# Reshaping a nanobody against a PadR family regulator

The target is a bacterial PadR family transcriptional regulator, or possibly one domain of it: MRGAGPLAVLKILQEREMYGYELAEALDRRSGGVLTLGHTSLYPLLYNLEAKGLITHRSTRVANGRRRKYYGLTSDGRDWLEENEAEWAELVAAMARLGLST

The starting binder is a nanobody: QVQLVETGGGLVQAGGSLRLSCAASGNIDIVEAYGWFRQAPGKQRELVAAISNFDMTHYADSVKGRFTISRDNTKGSVYLQMNSLKPEDTAVYYCAALEKLSSGEYRLYWGRGTQVTVSS

The predicted pose of the binder on its target:
Amino acid sequence: MRGAGPLAVLKILQEREMYGYELAEALDRRSGGVLTLGHTSLYPLLYNLEAKGLITHRSTRVANGRRRKYYGLTSDGRDWLEENEAEWAELVAAMARLGLST
Amino acid sequence: QVQLVETGGGLVQAGGSLRLSCAASGNIDIVEAYGWFRQAPGKQRELVAAISNFDMTHYADSVKGRFTISRDNTKGSVYLQMNSLKPEDTAVYYCAALEKLSSGEYRLYWGRGTQVTVSS
């Protein structure tokens, strides 16, 4: 998946829990259509994030009696996101400093 | 080690667009992040945009909303889309790759640069 797929999913779920189709719509809006993902792209990403313990799901019953997966961050997912954002800020600062001159 | 080659520079009128490309080769698995820098005549080189292996991005305030950094994971290519160009964007643009050493220190690898000239 190109672009900020894993990070984008975690950032969206930081705001609230949601169904997979809502995540697909949110990714599409955030990327301006670059990350227009169908089931073949989004659900493998969600599976991998859940296997890493960063997100989880629960089955919920929707209006027509069917069950759908409702996704949210775990505490590990929240921690991962915070650590990665802090590490990124550090890398950017280092790059800017090292790149100033000879 | 890591070799970087920039392409896509040139002459463009103010308000125009250019897309820079950076081809990375060699031991690119060690790269933590890529960046685009620029250096105008008589000015210090400055970071313009950066992108991580997880596609986290950073932009200098002077280019936010006009420039977009991206990369192609499969080819080791990094791009800078530059829109709404201004004469003050005139500079040599350099691709850079950042390695974090096991000591905790950082190392940058540099391309040779590509000239961008924006005329009014």
């Amino acid at each position: 998946m190109r672009g900020a797929g894993p990070l984008a999913v975690l950032k969206i779920l930081q705001e609230r829990e949601m169904y997979g189709y809502e995540l697909a719509e949110a990714l599409d809006r955030r990327s301006g259509g670059v990350l227009t993902l169908g089931h073949t792209s989004l659900y493998p990403l969600l599976y991998n994030l859940e296997a890493k313990g960063l997100i989880t799901h629960r089955s919920t019953r929707v209006a027509n009696g069917r069950r759908r997966k409702y996704y949210g961050l775990t505490s590990d997912g929240r921690d991962w996101l915070e650590e990665n954002e802090a590490e990124w800020a550090e890398l950017v600062a280092a790059m800017a400093r090292l790149g100033l001159s000879t | 080690q890591v070799q970087l080659v920039e392409t896509g520079g040139g002459l463009v009128q103010a308000g125009g667009s250019l897309r820079l490309s950076c081809a990375a080769s060699g031991n690119i698995d060690i790269v933590e992040a890529y960046g685009w820098f620029r250096q105008a005549p008589g000015k210090q080189r400055e970071l313009v945009a950066a992108i991580s292996n997880f596609d986290m991005t950073h932009y200098a305030d002077s280019v936010k909303g006009r420039f977009t950094i991206s990369r192609d994971n499969t080819k080791g290519s990094v791009y800078l889309q530059m829109n709404s160009l201004k004469p003050e964007d005139t500079a040599v643009y350099y691709c850079a790759a950042l390695e974090k050493l096991s000591s905790g220190e950082y190392r940058l690898y540099w391309g040779r640069g590509t000239q961008v000239t924006v005329s009014s």

The site is mostly helical, centred on the target's stretch from Trp80 to Leu100, where Trp88, Leu91, Val92 and Met95 offer a nonpolar surface. Ala4 and Leu7, near the target's N-terminus, extend it. The nanobody engages the site with all three CDR loops and part of its framework.

Numbering is sequential along each chain and follows no antibody scheme. Every change is in the binder, and each mutant is compared with the parent, the best design so far. Nothing here is measured: structures and binding effects alike are computational predictions.

## 1. H58K

What happens when lysine replaces histidine in CDR2?

H58K is predicted to be tolerated, and the parent stays. Lys58 lies against the target's Trp88 and Val92, as His58 does, so its hydrocarbon stem probably stands in for the ring. Elsewhere, binder Glu32 and Tyr106 pick up target Leu91 and Glu90 respectively, while binder Ala33 loses Trp88.

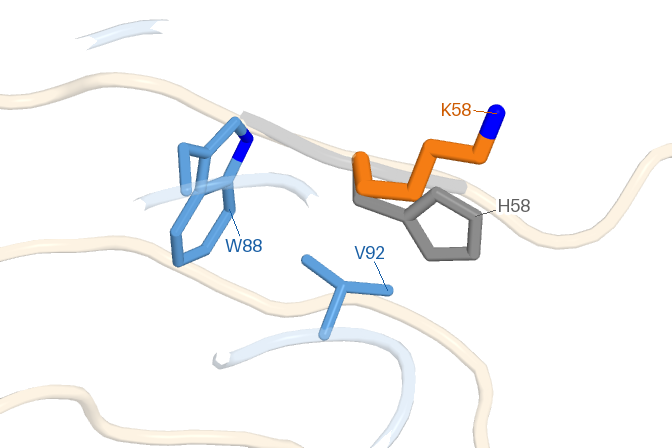
H58K beside target Trp88 and Val92, with the old side chain gray, the new one orange and target residues blue. In every panel, a dashed line is a polar contact in that particular model; some don't hold up in repeat predictions, and the text doesn't count them.

## 2. D55W + Y106F

How does the design fare with tryptophan in CDR2 and one hydroxyl fewer in CDR3?

D55W + Y106F comes out level in the prediction and is not kept. Trp55 retains aspartate's contact with target Ala4 and also reaches Ser31, Val34 and Leu35. Phe106 meets target Leu91 and Ala94, like the tyrosine. A wider footprint need not improve a design.

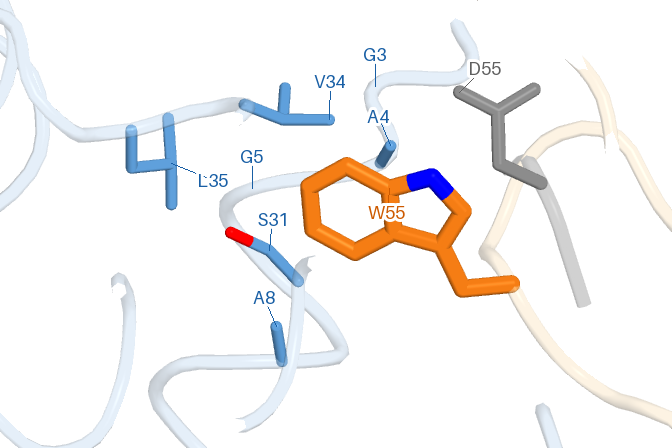
D55W with target residues including Ala4, Ser31, Val34 and Leu35.

## 3. I51L

Does moving a methyl branch at CDR2 position 51 matter?

I51L leaves predicted binding about the same, so the parent stands. Both isomers only graze the target's Trp88, which may explain the indifference.

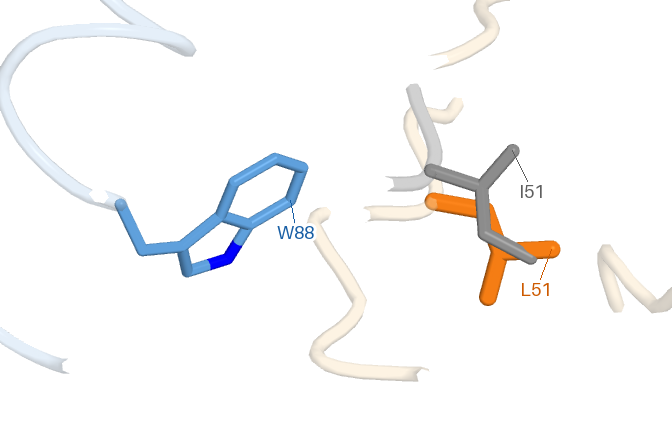
I51L near target Trp88.

## 4. D55K

What follows from reversing the charge at CDR2 position 55?

D55K is expected to have little effect on affinity and is set aside. Asp55 rests against target Ala4, whereas Lys55 finds no lasting partner. Neither that contact nor the negative charge seems essential in this parent.

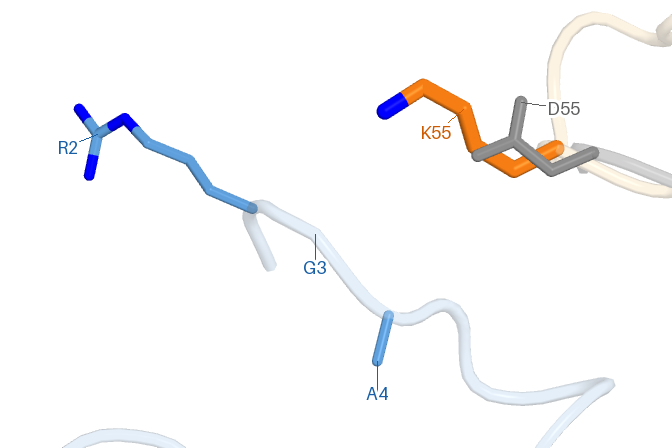
D55K near target Arg2, Gly3 and Ala4.

## 5. D55S

How does a small, neutral residue do at the same position?

D55S is predicted to bind about as well as the parent, which is retained. Serine preserves the contact with target Ala4, again suggesting that the carboxylate contributes little.

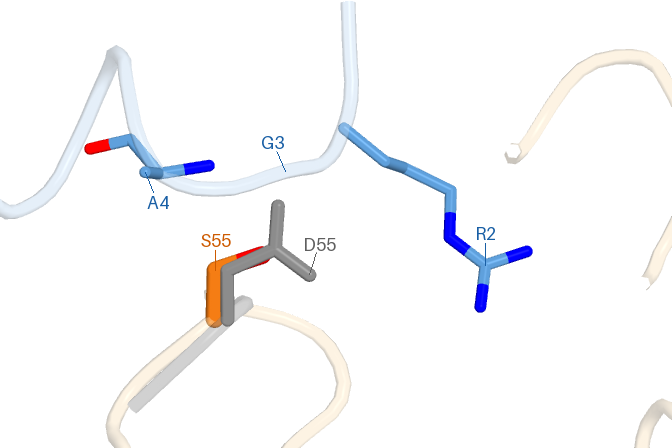
D55S near target Arg2, Gly3 and Ala4.

## 6. F54I + Y106F

What if CDR2 trades a ring for a branched chain while CDR3 loses a hydroxyl?

F54I + Y106F is a better predicted binder and becomes the parent. Ile54 keeps phenylalanine's contact with target Trp80 and adds Asn84. Phe106 still lies against target Leu91 and Ala94 and now meets Glu90, while binder Glu32 gains Leu91.

The more compact isoleucine may fit this part of the helix better, and phenylalanine may suit its largely nonpolar neighbours. This mutant alone cannot divide the credit.

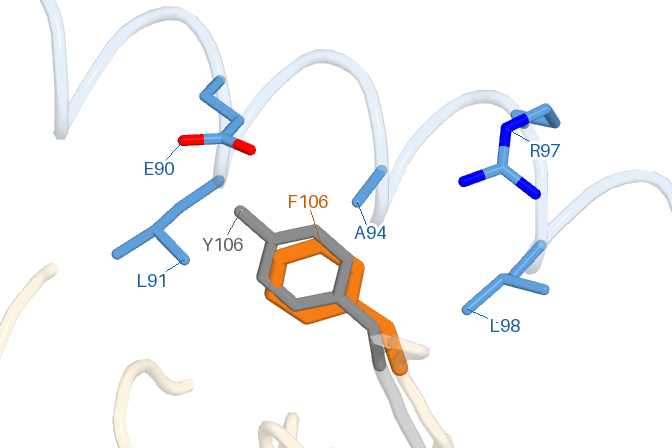
Y106F with target Glu90, Leu91, Ala94, Arg97 and Leu98.

## 7. A33S + D55N

What is the effect of a hydroxyl in CDR1 together with an amide in CDR2?

A33S + D55N is predicted to be tolerated, without displacing the parent. Ser33, only a little larger than alanine, still touches target Trp88. Asn55 stays against target Ala4 but lacks the hydrogen bond that Asp55 makes to its backbone in this parent. That bond appears dispensable.

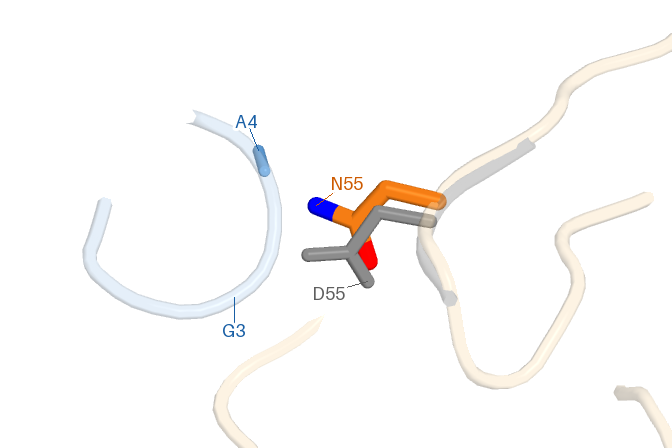
D55N beside target Gly3 and Ala4.

## 8. A50F

How does the interface respond to an aromatic ring at CDR2 position 50?

A50F is predicted to be severely damaging and is dropped. Ala50 sits against the target's Trp88 and Met95, but the mutant cannot be placed reliably on the target, so its contacts are unknown. The likely cause is crowding: a space that suits a methyl group may have no room for a ring, however nonpolar its walls.

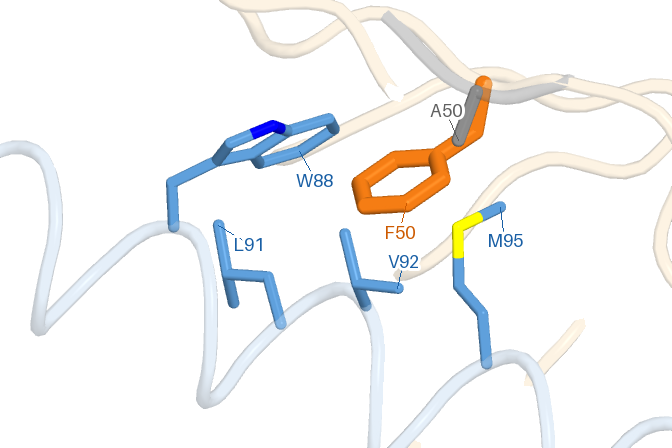
A50F laid onto the parent's pose, with target Trp88, Leu91, Val92 and Met95.

## 9. H58E

What does a negative charge do at CDR2 position 58?

With H58E, predicted binding is about unchanged, and the parent stays. Glu58 preserves histidine's contacts with target Trp88 and Val92. A salt bridge appears between binder Lys100 and target Glu90, without net benefit. Since lysine is also tolerated, charge seems unimportant at position 58.

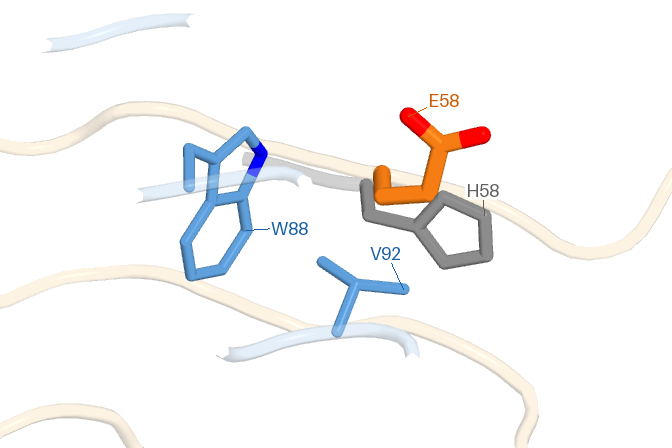
H58E beside target Trp88 and Val92.

## 10. Y34H + S52Y

What comes of placing histidine in CDR1 and tyrosine in CDR2?

Y34H + S52Y comes out far behind in the prediction and is discarded. In the parent, Tyr34 only brushes target Met95, while Ser52 lies against target Trp88. The mutant yields no trustworthy model of the complex. A bulky Tyr52 could collide with Trp88, though losing Tyr34 might also disturb the nanobody's own structure, and the two effects cannot be separated.

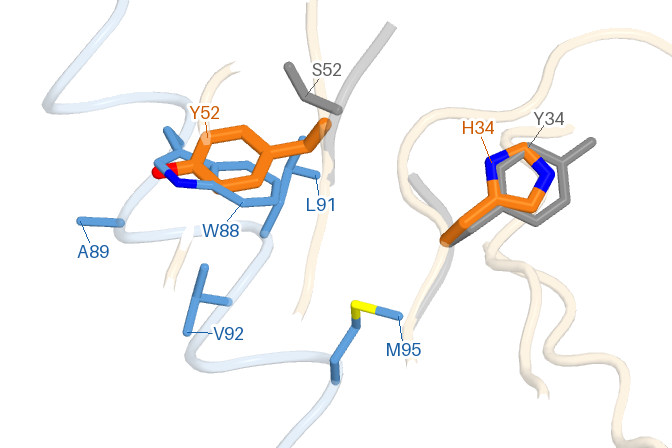
Y34H + S52Y laid onto the parent's pose, with target Trp88, Ala89, Leu91, Val92 and Met95.

## 11. A33L + L108I

How do a larger aliphatic residue in CDR1 and an isomer swap in CDR3 fare?

A33L + L108I is expected to reduce affinity, so neither change is kept. Leu33 reaches beyond target Trp88 to Leu91 and Met95, and Ile108 maintains the contact with target Leu98. Binder Lys100 also forms a salt bridge with target Glu90.

However, binder Ala50 loses target Trp88, and binder Met56 loses target Asn84 and Glu85. Leu33 may wedge CDR2 away from the helix, although Ile108 could share the blame.

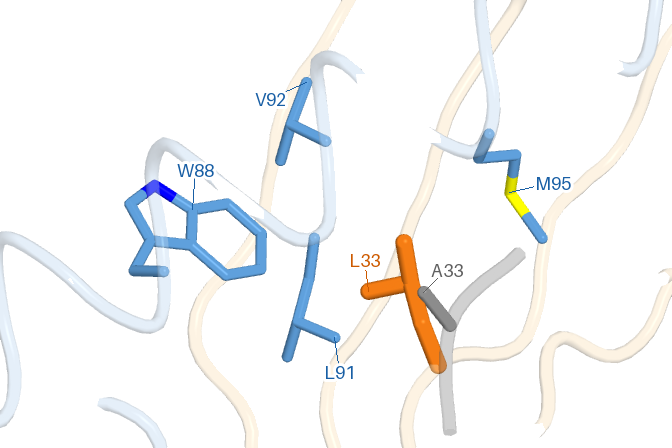
A33L with target Trp88, Leu91, Val92 and Met95.

## 12. I54M + D55F

What happens with methionine and phenylalanine side by side in CDR2?

I54M + D55F is a poorer predicted binder, and the parent remains. Met54 keeps target Trp80 but exchanges Asn84 for Leu7. Phe55 touches target Ala4 without aspartate's hydrogen bond to the backbone. Flexible methionine may fit less snugly than isoleucine, and the ring finds no new partner, so either change could be responsible.

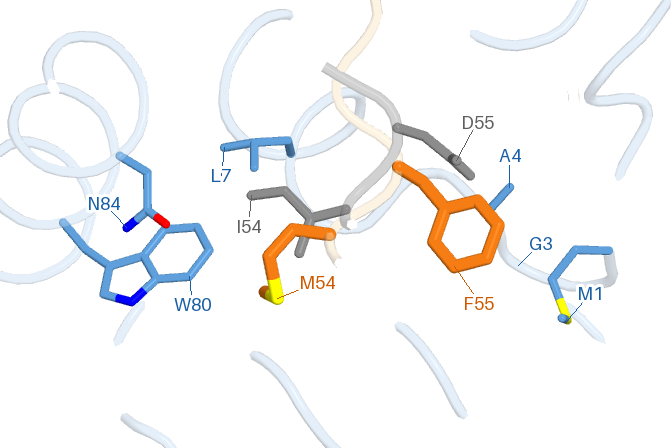
I54M + D55F with target residues including Ala4, Leu7, Trp80 and Asn84.

## 13. D55W

What does tryptophan at position 55 do in the present parent?

D55W is expected to enhance affinity and is carried forward. Trp55 gives up the hydrogen bond to target Ala4 but spreads across Arg2, Gly3 and Ala4. A broad, flat indole plausibly suits this stretch, where glycine leaves the backbone accessible.

Mutant 2 differs from this design only in having Phe54, and there the tryptophan reaches toward target Ser31, Val34 and Leu35 with no predicted gain. Its value therefore seems to depend on the neighbouring Ile54.

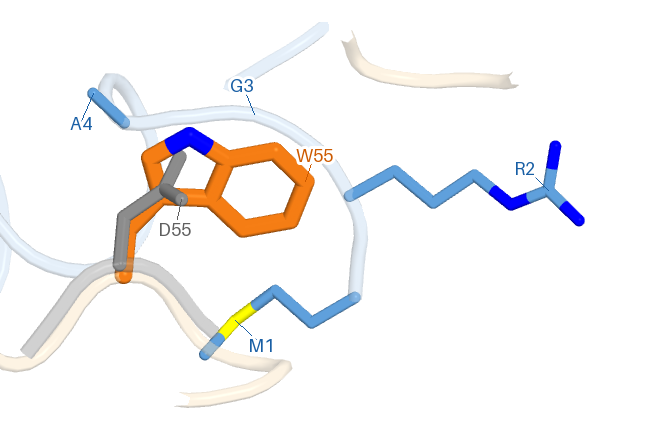
D55W with target Met1, Arg2, Gly3 and Ala4.

## 14. I54L

How does leucine compare with isoleucine at CDR2 position 54?

I54L is predicted to bind worse, so Ile54 stays. Leu54 touches the same target residues, Trp80 and Asn84, but binder Trp55 loses target Arg2. The branching at position 54 may help to orient the adjacent indole.

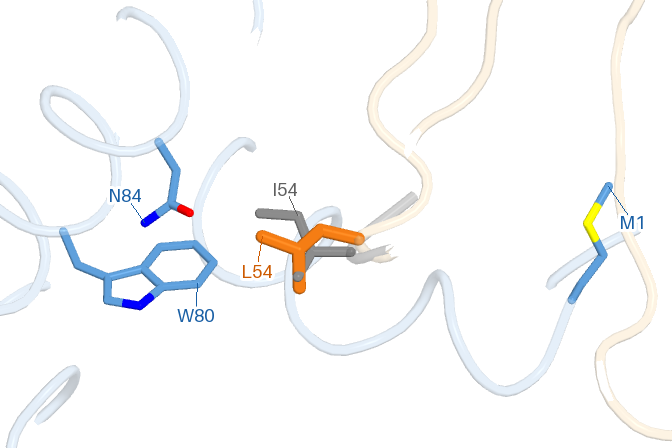
I54L with target Met1, Trp80 and Asn84.

## 15. L98I

What about the opposite swap at the binder's position 98, in CDR3?

The prediction puts L98I level with the parent, which is kept. Ile98 holds leucine's contacts with target Leu91 and Met95 and adds Ala94. This nonpolar patch apparently accepts either shape.

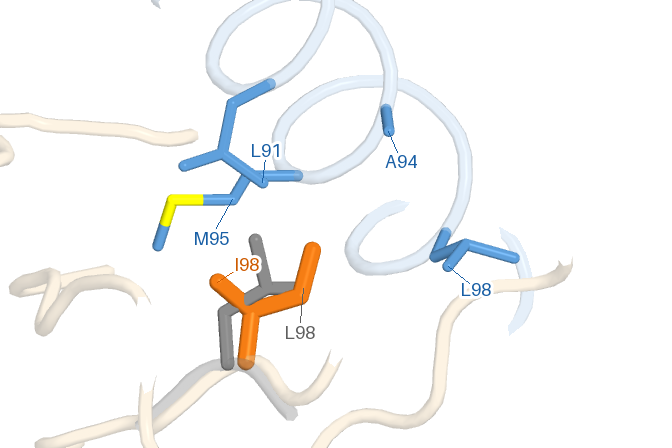
Binder change L98I with target Leu91, Ala94, Met95 and Leu98.

## 16. I54L + L108V

What results when leucine at position 54 is paired with a shorter side chain in CDR3?

I54L + L108V comes out behind in the prediction and is not adopted. Leu54 keeps target Trp80, loses Asn84 and meets Arg2 and Leu7, while Val108 still touches target Leu98. Binder Ala33 gains target Leu91, but framework Arg45 loses its hydrogen bonds to the backbone of target Gly99 and Ser101.

Binder Trp55 again loses target Arg2. Since I54L is unfavorable alone, it may account for the result, leaving valine's effect uncertain.

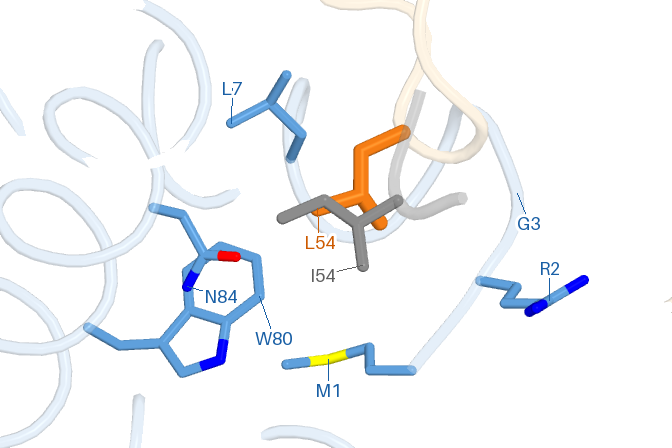
I54L with target residues including Arg2, Leu7, Trp80 and Asn84.

## 17. W55L

How does an aliphatic side chain compare with the indole at position 55?

W55L is expected to reduce affinity sharply, and the parent keeps Trp55. Leu55 touches target Ala4 but no longer covers Arg2 or Gly3. Nonpolar character alone seems insufficient, and the reach and flat face of the ring probably matter.

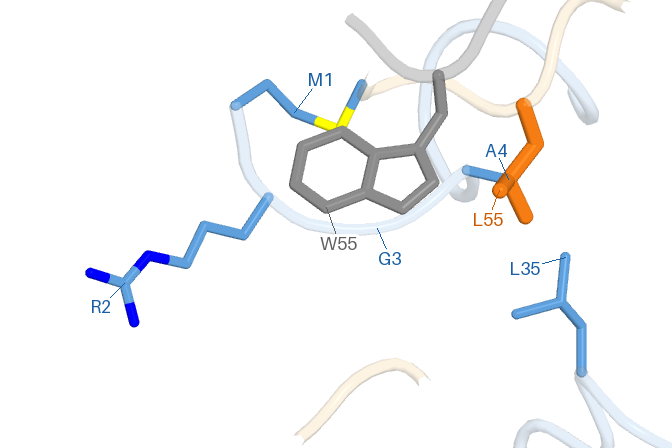
W55L with target Met1, Arg2, Gly3, Ala4 and Leu35.

## 18. W55T + T57V

What do threonine at position 55 and valine at position 57 do to CDR2?

W55T + T57V is predicted to be damaging and is left behind. Thr55 meets target Gly3 and Ala4 but misses Arg2. Val57 preserves the hydrogen bond to target Trp88, which uses the binder's backbone. Loss of the indole is thus the likelier cause, though neither change is tested alone.

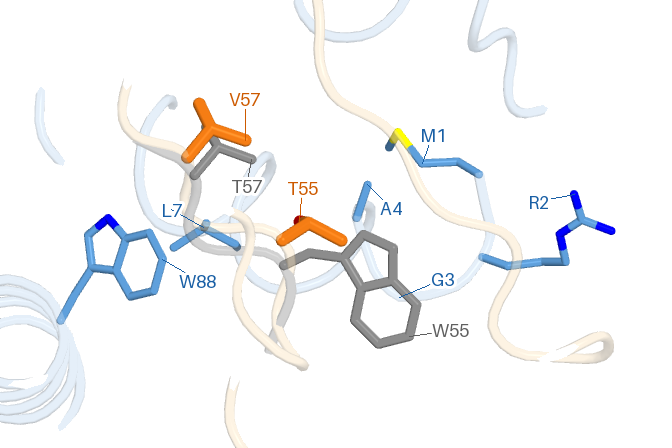
W55T + T57V with target residues including Arg2, Gly3, Ala4 and Trp88.

## 19. L98D

What happens when a carboxylate replaces the binder's Leu98 in CDR3?

L98D is predicted to be tolerated, and the parent stands. Asp98 keeps target Met95 but loses Leu91, which binder Ala33 picks up. Binder Ala50 loses target Met95, and binder Arg45 loses its hydrogen bond to target Ser101. A charge beside nonpolar residues is usually costly, and these contacts do not explain why it is accepted here.

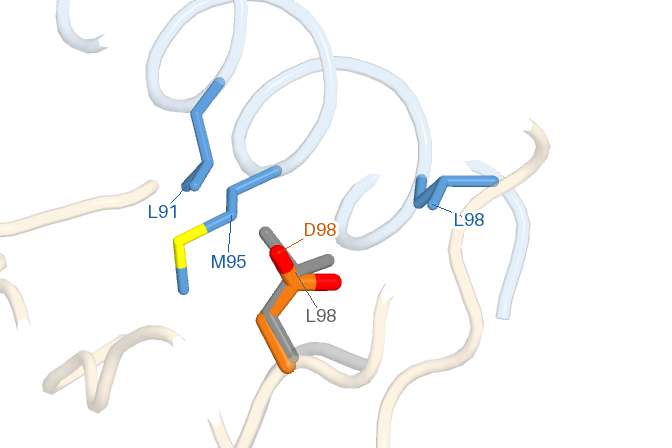
Binder change L98D with target Leu91, Met95 and Leu98.

## The resulting design

The best design overall is mutant 13, carrying F54I + D55W + Y106F: QVQLVETGGGLVQAGGSLRLSCAASGNIDIVEAYGWFRQAPGKQRELVAAISNIWMTHYADSVKGRFTISRDNTKGSVYLQMNSLKPEDTAVYYCAALEKLSSGEFRLYWGRGTQVTVSS

It is predicted to bind far better than the starting nanobody, although its interface is modelled with only moderate confidence.

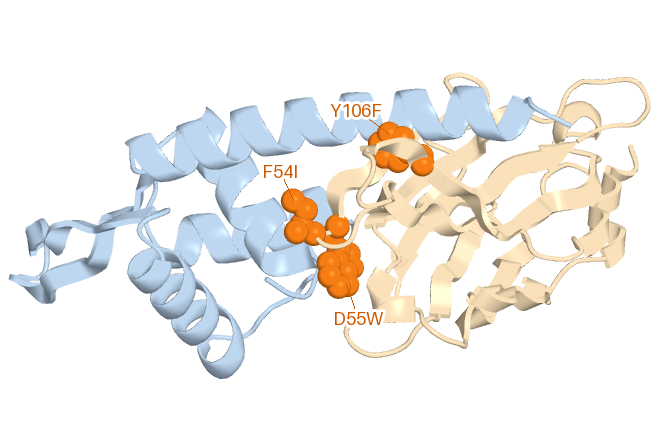
The whole final complex, with the target pale blue, the binder pale orange and the side chains changed by F54I + D55W + Y106F as orange spheres.

## What this target wants from a binder

The predictions favor small binder residues facing the target's Trp88 and Met95: alanine or serine at position 33, alanine at 50 and serine at 52. Bulk here is best avoided. Every mutant with a large side chain at one of these positions falls behind, although only A50F is tested alone.

The clearest predicted gains involve a pair in CDR2, with Ile54 against target Trp80 and Asn84 and Trp55 across target Arg2, Gly3 and Ala4. They seem to work together. Even leucine is a poorer choice at position 54, and the mutants that replace Trp55 with something smaller lose ground.

The binder's Met56 and the backbone of Thr57 also engage target Trp88, while its nonpolar Phe106 and Leu108 cover target Leu91, Ala94 and Leu98. Framework Phe37, Arg45, Leu47 and Trp110 hold the target's C-terminal end, though their preferences are untested. Binder positions 58 and 98 are permissive, even of charge. Overall, the predictions favor a close, uncrowded fit around the target's Trp88 and a broad aromatic face on its N-terminus.